The target is a bacterial protein annotated as carbon monoxide dehydrogenase, possibly just one domain of it. Its site is a largely hydrophobic cleft between strands and helices, rimmed by loops bearing charged residues.

The target sequence: MVRLKIEGSFVVDAPRETVWRYITDPEHVGPSLPGCEEIEVISPELYKATVKVGVGPIKAKFKLDVEITEERFPEFVETLTRGEEGGRASSVTAHNELRLTDLEDGSTEVSYLSDVNIVGRLGKFGLGVMKKIANKLGKQFAATLTERIKAAEGVES

We compare a ranked series of variants of this 87-residue minibinder: GEEEERRLEERVQNVTREELREFLSQNNLGDLPEEDFEELRSFLRNEFSVDDFFDLFFLFLMQMPVNPFAAILAVRMLIGLVEYFRQ

Predicted structure:
């Protein structure tokens, strides 16, 4: 059993309510995730996602259950996520937090925290470089998200 | 199958510095500091297995509701790793 906390922040050039929709709405998130085949909304506080990866010898199918355990629009959401991968009989849980803060220039600071509990062999070796890589790619994604928002909302900065 | 997975593991475990720099550059990570690069290379050469990599993907994928960046990273890195090294 491996437990890992990942946290970080980035800035999106858009108002908090707009950013909220693009980060927390499964219909906006799904298209950004390669392999996301299906998102099923069961209720306002519960949805399921299926992510399938197939490349070369690697084939995997992940099933995620996302429960929204606290929500204060447009500033905070907390989820409990459970996941399974059928071929390896693996199971994982995560406690996730997202916080949006208005900045003076009209942009939004997005702060996230994930406390992930996974069954596996990870965690006795340094994963620090993976967190650094995630942070670098996260900043690239924030810029991409800003451009998607501008295109979809017709907003000029 | 298992034999293809084993071949991929061996190929990744024999990665050269040049190959890893090229892979990282193709994924917009060419500026990774030398210390972090050597830590990553050491992990790949000493610890890489497909099962461990899937656990790592799962770790980042579980953050999707509040941190889609980790989910995207996991998928991009898995695909990129396989494409780069399965030749």
């Amino acid at each position: 059993m491996v437990r890992l906390k990942i946290e970080g922040s980035f800035v999106v050039d858009a108002p908090r309510e707009t950013v909220w929709r693009y980060i927390t709405d499964p219909e906006h998130v799904g298209p950004s995730l390669p392999g996301c085949e299906e998102i099923e909304v069961i209720s306002p506080e519960l949805y399921k996602a299926t992510v399938k990866v197939g490349v070369g010898p690697i084939k995997a199918k992940f099933k995620l259950d996302v429960e929204i355990t606290e929500e204060r629009f447009p500033e905070f959401v907390e989820t409990l996520t459970r996941g399974e991968e059928g071929g390896r009989a693996s199971s994982v849980t995560a406690h996730n937090e997202l916080r949006l803060t208005d900045l003076e220039d009209g942009s939004t600071e997005v702060s996230y925290l994930s406390d992930v509990n996974i069954v596996g062999r990870l965690g006795k070796f340094g994963l620090g470089v993976m967190k650094k890589i995630a942070n670098k790619l996260g900043k690239q994604f924030a810029a991409t998200l800003t451009e998607r928002i501008k295109a979809a909302e017709g907003v000029e900065s | 199958g298992e034999e293809e997975e084993r071949r991929l593991e061996e190929r990744v475990q024999n990665v050269t510095r040049e190959e890893l720099r090229e892979f990282l550059s193709q994924n917009n990570l060419g500026d990774l500091p030398e210390e972090d690069f050597e830590e990553l290379r050491s992990f790949l050469r000493n610890e890489f297995s497909v099962d461990d990599f899937f656990d790592l993907f799962f770790l980042f994928l579980m953050q999707m509701p509040v941190n889609p960046f980790a989910a995207i990273l996991a998928v991009r890195m898995l695909i990129g790793l396989v494409e780069y090294f399965r030749q």

All structures and binding effects here are computed, not measured. Mutations are always in the binder, and each candidate is judged against the working design, the best so far.

Binder Glu39, in helix 3, rests against target Val129. Is E39V worth pursuing? No, it is predicted to bind far worse. The candidate cannot be placed reliably on the target, so contacts offer no explanation, though valine's poor fit in helices may contribute.

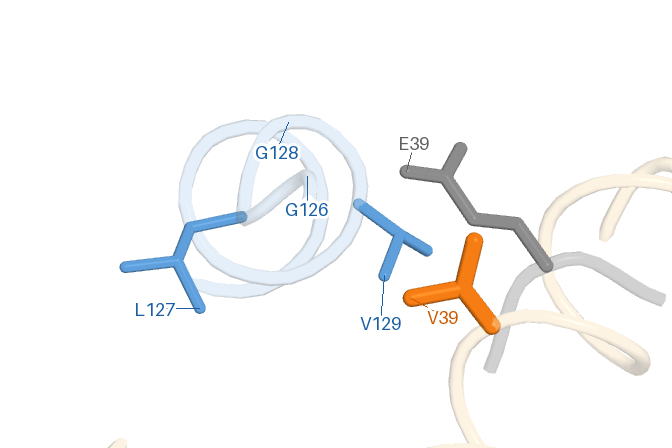
E39V is laid onto the earlier pose, with the old side chain gray, the new one orange and target Gly126 through Val129 blue. Each close-up shows one of several predicted models, with close polar atoms joined by dashes; the text goes by what most predictions agree on, which may be fewer bonds.

Besides Glu39's contact, binder Asp51 forms a salt bridge with target Arg88, and binder Gln63 touches target Ile6 and Ser114. What do E39L, D51Y and Q63Y do to binding? They impair it, the prediction says. Leucine still meets target Val129, the tyrosine at 51 lies against target Arg88 and Arg121, and that at 63 adds target Tyr112. Lost charge pairing or crowding could be responsible.

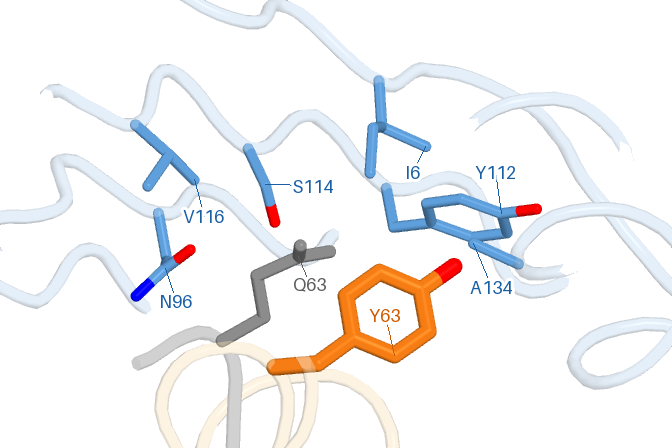
Q63Y is shown with target Ile6, Tyr112 and Ser114.

Binder Asp52, in helix 4, only grazes target Arg121 and Leu122. Is D52T positive, negative or null for predicted affinity? Positive, most likely, and it enters the working design. Threonine settles against both residues, perhaps because its methyl group suits leucine and the hydrocarbon stretch of arginine.

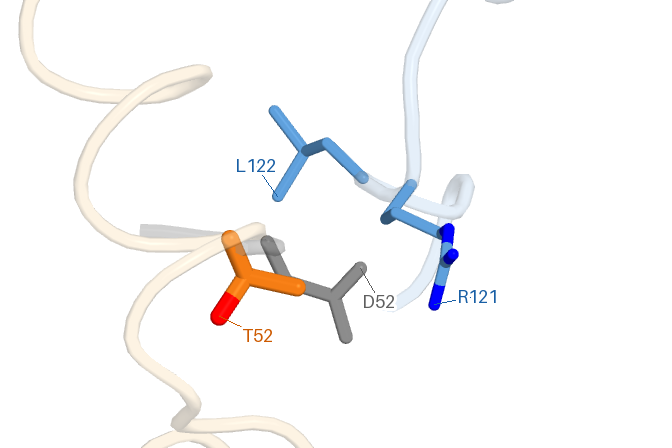
D52T is shown beside target Arg121 and Leu122.

Further along, binder Leu56 contacts target Leu122 and Met130, and binder Phe60 contacts target Ala134. Is L56H with F60L worth keeping? No, modelled binding is far worse. Histidine trades target Leu122 for Gly126, and the new leucine hardly reaches the target. Polarity in a greasy patch and lost bulk are both plausible causes.

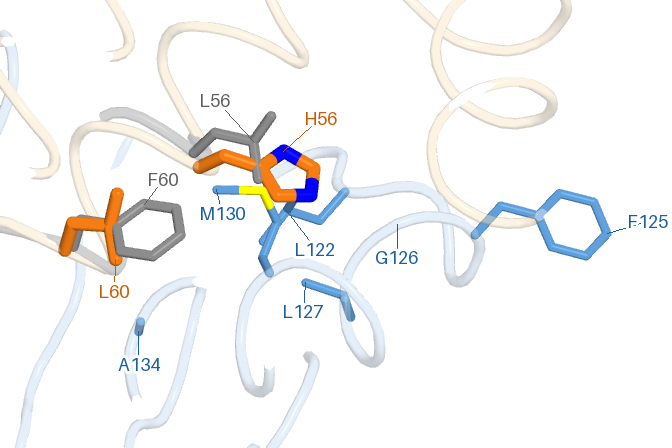
L56H and F60L appear with target Leu122, Gly126, Met130 and Ala134.

Binder Pro65, in the loop after helix 4, sits against target Val66 and Thr79. Briefly, P65G and binding? It impairs predicted binding. Glycine makes no lasting contact, and probably loosens a turn that proline's ring holds in shape.

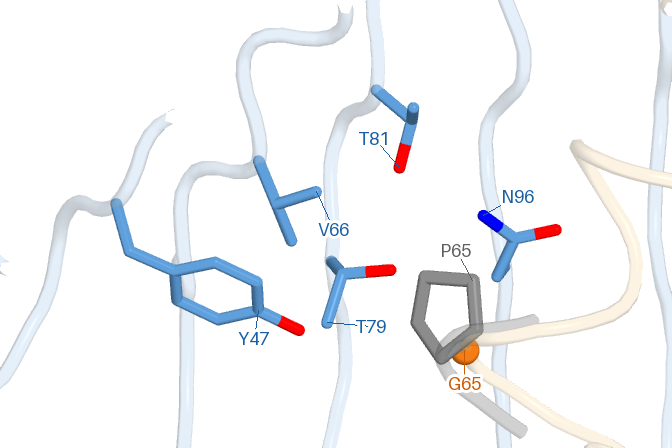
P65G is shown with target Val66, Thr79 and Thr81.

Binder Leu8 touches target Pro57 and Ile58; binder Leu40, target Val129 and Ile133; binder Phe69, target Phe141, Leu145 and Arg148. How would you rate L8Y, L40I and F69W for affinity? Negative, by prediction. Tyrosine loses target Ile58, while isoleucine keeps its neighbors. Tryptophan hydrogen-bonds to the backbone of target Tyr22 but leaves Leu145. The new bond may not repay the disturbed packing, though no mutation is isolated.

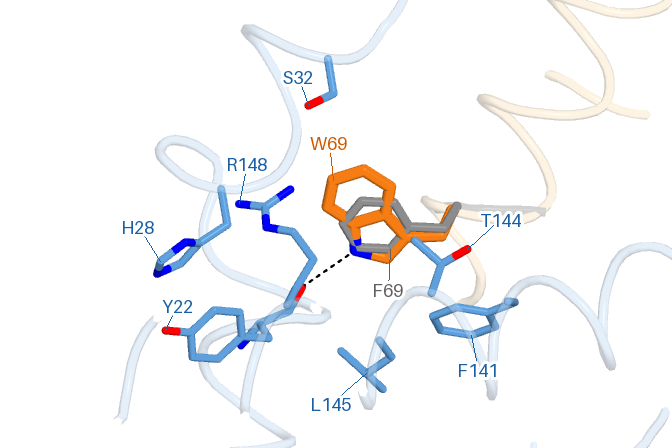
F69W appears among target Tyr22, Phe141, Leu145 and Arg148.

In helix 4, binder Phe54 meets target Ile58, Ala60, Glu85 and Arg88, while binder Phe58 lies against target Phe62, Val92 and the strand around Glu84. Are F54I and F58L worth pursuing? Yes, the pair is predicted to bind better, and both are carried forward. Isoleucine reaches target Phe62, and leucine keeps most of the ring's contacts while adding target Ser91. Smaller aliphatic groups may seat the helix more comfortably against the strands.

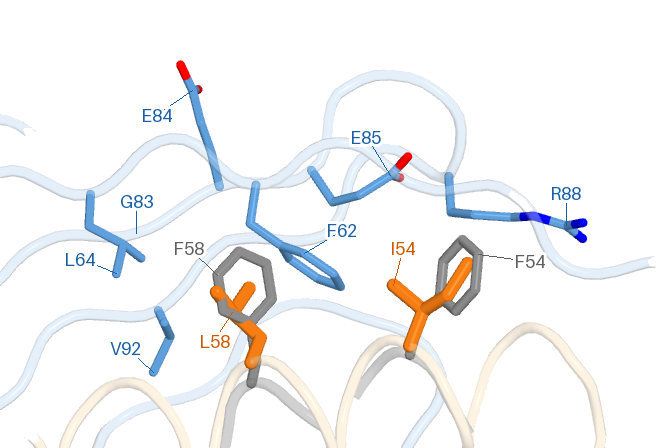
F54I and F58L are shown with target Phe62, Glu85, Arg88 and Val92.

Binder Phe57 touches target Val53 and Phe62; in helix 5, binder Leu73 and Arg86 touch target Leu137 and Gly56, respectively. What do F57M, L73A and R86S do to binding? They improve it in the model, and all join the working design. Methionine retains target Phe62, alanine retains Leu137, and serine only skims the surface. Binder Val75 and Val82 now meet target Leu33 and Ile58, so the reduced bulk may collectively let helix 5 settle.

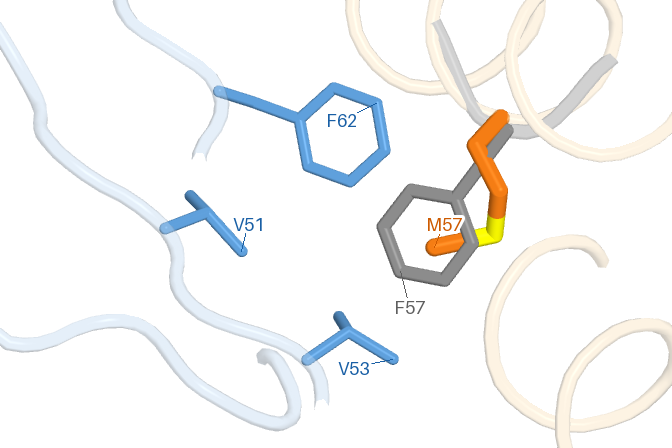
F57M is shown with target Val51, Val53 and Phe62.

The backbone of binder Asn28 hydrogen-bonds to target Gln140, and binder Val66 lies along target Asn96 to Leu98. Are the loop mutations N28G and V66L positive, negative or null? Null, most likely, for computed affinity, so neither is kept. The backbone bond survives, needing no side chain, while leucine exchanges target Glu97 and Leu98 for Tyr112.

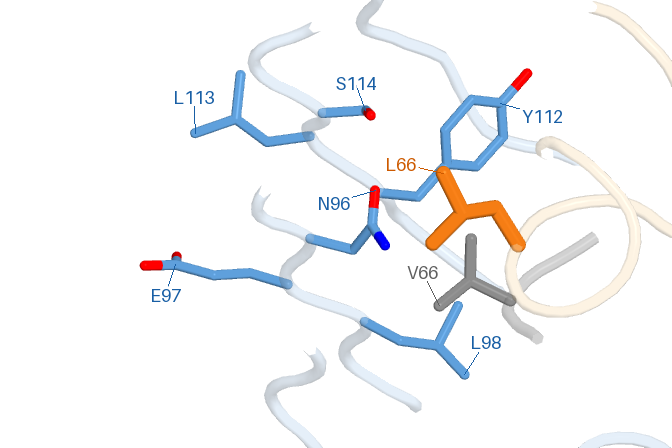
V66L appears with target Asn96, Glu97, Leu98 and Tyr112.

Binder Leu8 touches target Pro57 and Ile58, binder Met62 spreads across strand residues including target Thr81, Val92 and Ala94, and binder Val75 meets target Leu33 and Pro34. Is combining L8V, M62A and V75L worthwhile? Not for predicted binding, which is about unchanged. Each position loses packing, although alanine keeps target Val92 and the backbone bond to Asn96. The contacts do not explain this tolerance.

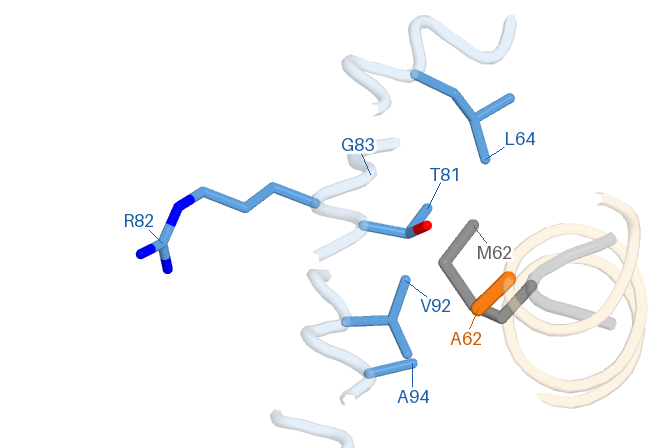
M62A is shown with target Leu64, Thr81, Val92 and Ala94.

Binder Val50 contacts target Ile58 and Arg88, binder Leu58 nestles against the strands, and binder Ile79 meets target Pro34, Val53 and Val55. Briefly, V50F, L58M and I79G? They greatly impair modelled binding. Phenylalanine keeps the same partners, methionine loses target Ser90 and Ser91, and glycine all but loses contact. Glycine may leave a hole and weaken helix 5, but the blame cannot be separated.

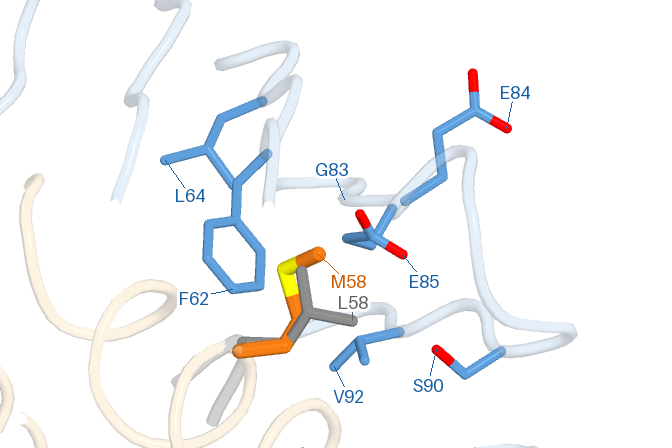
L58M appears with target Phe62, Glu85, Ser90 and Val92.

Binder Met57 leans on target Phe62. How would you rate M57W for predicted affinity? Negative, most likely. Tryptophan adds target Val53, but binder Ile79, Val82 and Glu83 all lose contacts nearby. The large ring may push helix 5 away from the target.

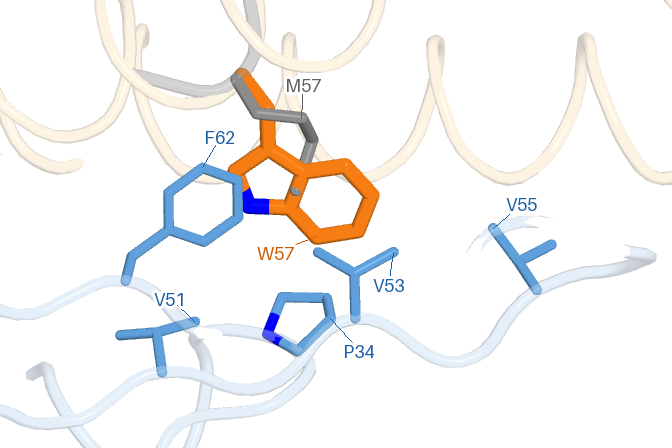
M57W is shown with target Val53, Val55 and Phe62.

Binder Asn28 bonds to target Gln140, binder Asp51 pairs with target Arg88 and Arg121, and binder Ile72 touches target Ser32 and Leu33. Are N28F, D51V and I72G worth pursuing? Not for binding, which is predicted to stay similar. The backbone bond persists, the salt bridges vanish, and glycine scarcely reaches the target. New packing elsewhere, including on target Met130, may compensate.

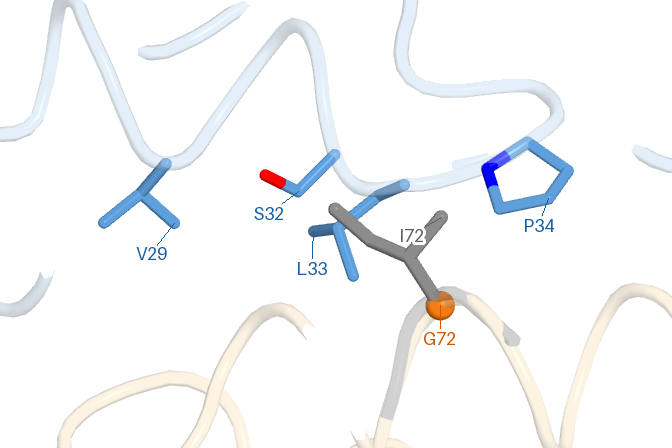
I72G appears beside target Ser32, Leu33 and Pro34.

Binder Glu5, in helix 1, touches target Pro57 and forms a salt bridge with target Arg88. What does E5I do to binding? No clear effect is predicted. Isoleucine keeps the proline contact and gives up the bridge, suggesting that this charge pair contributes little.

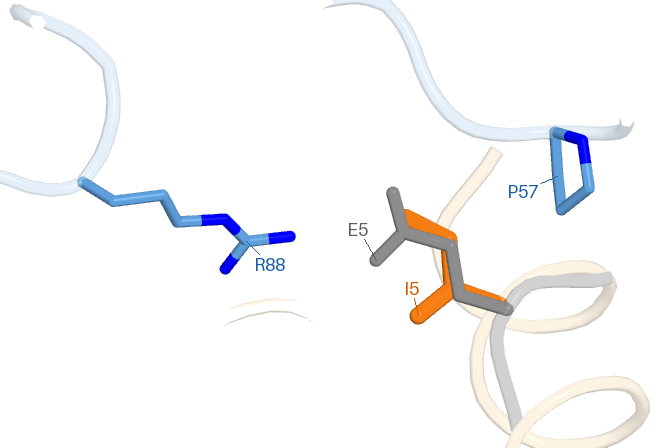
E5I is shown with target Pro57 and Arg88.

Binder Val50 rests on target Ile58 and Arg88, and binder Asn67 on target Tyr112. Are V50Y and N67D positive, negative or null for computed affinity? Null, most likely, so the working design stands. Tyrosine hydrogen-bonds to the backbone of target Lys59, and aspartate to target Tyr112. These bonds may merely replace bonds to water or offset contacts lost from helix 3.

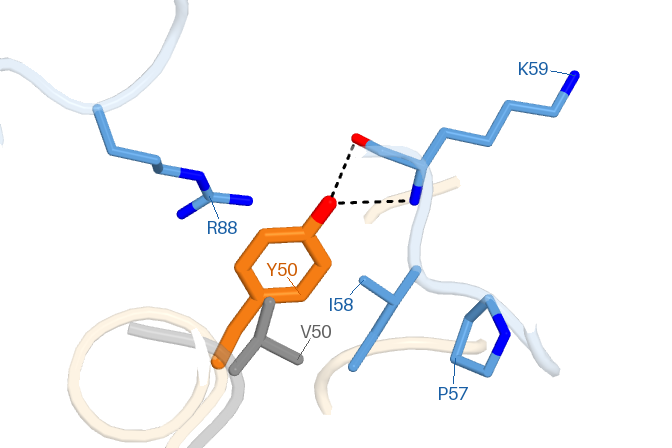
V50Y appears with target Ile58, Lys59 and Arg88.

The best design overall carries D52T, F54I, F57M, F58L, L73A and R86S. It has a confidently modelled interface and is predicted to bind far better than the start.

Its sequence: GEEEERRLEERVQNVTREELREFLSQNNLGDLPEEDFEELRSFLRNEFSVDTFIDLMLLFLMQMPVNPFAAIAAVRMLIGLVEYFSQ

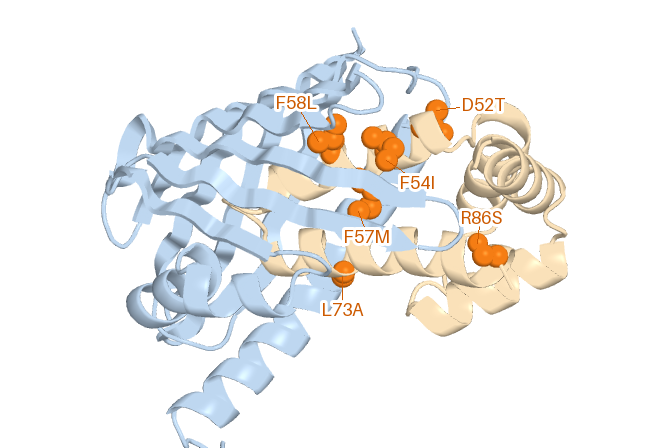
The whole complex shows the target in pale blue, the binder in pale orange and the side chains that differ from the start as orange spheres.

So what does this target want? The predictions favor a largely hydrophobic helix 4 with moderately sized side chains: Ile54, Met57 and Leu58 around target Phe62, Thr52 and Leu56 against target Leu122, and Phe60 against target Ala134. They also favor a rigid Pro65 in the following loop and Glu39 in helix 3. In helix 5, they support hydrophobic Phe69 and Ile79 alongside small residues at 73 and 86, though these preferences, like most in helix 4, rest on grouped mutations.

The predictions argue directly against valine at binder position 39, tryptophan at 57 and glycine at 65, and less certainly against histidine at 56 or glycine at 79. Salt bridges at the rim appear dispensable, and extra hydrogen bonds bring no assured gain. What the predictions favor most is nonpolar packing that fills the cleft without crowding it.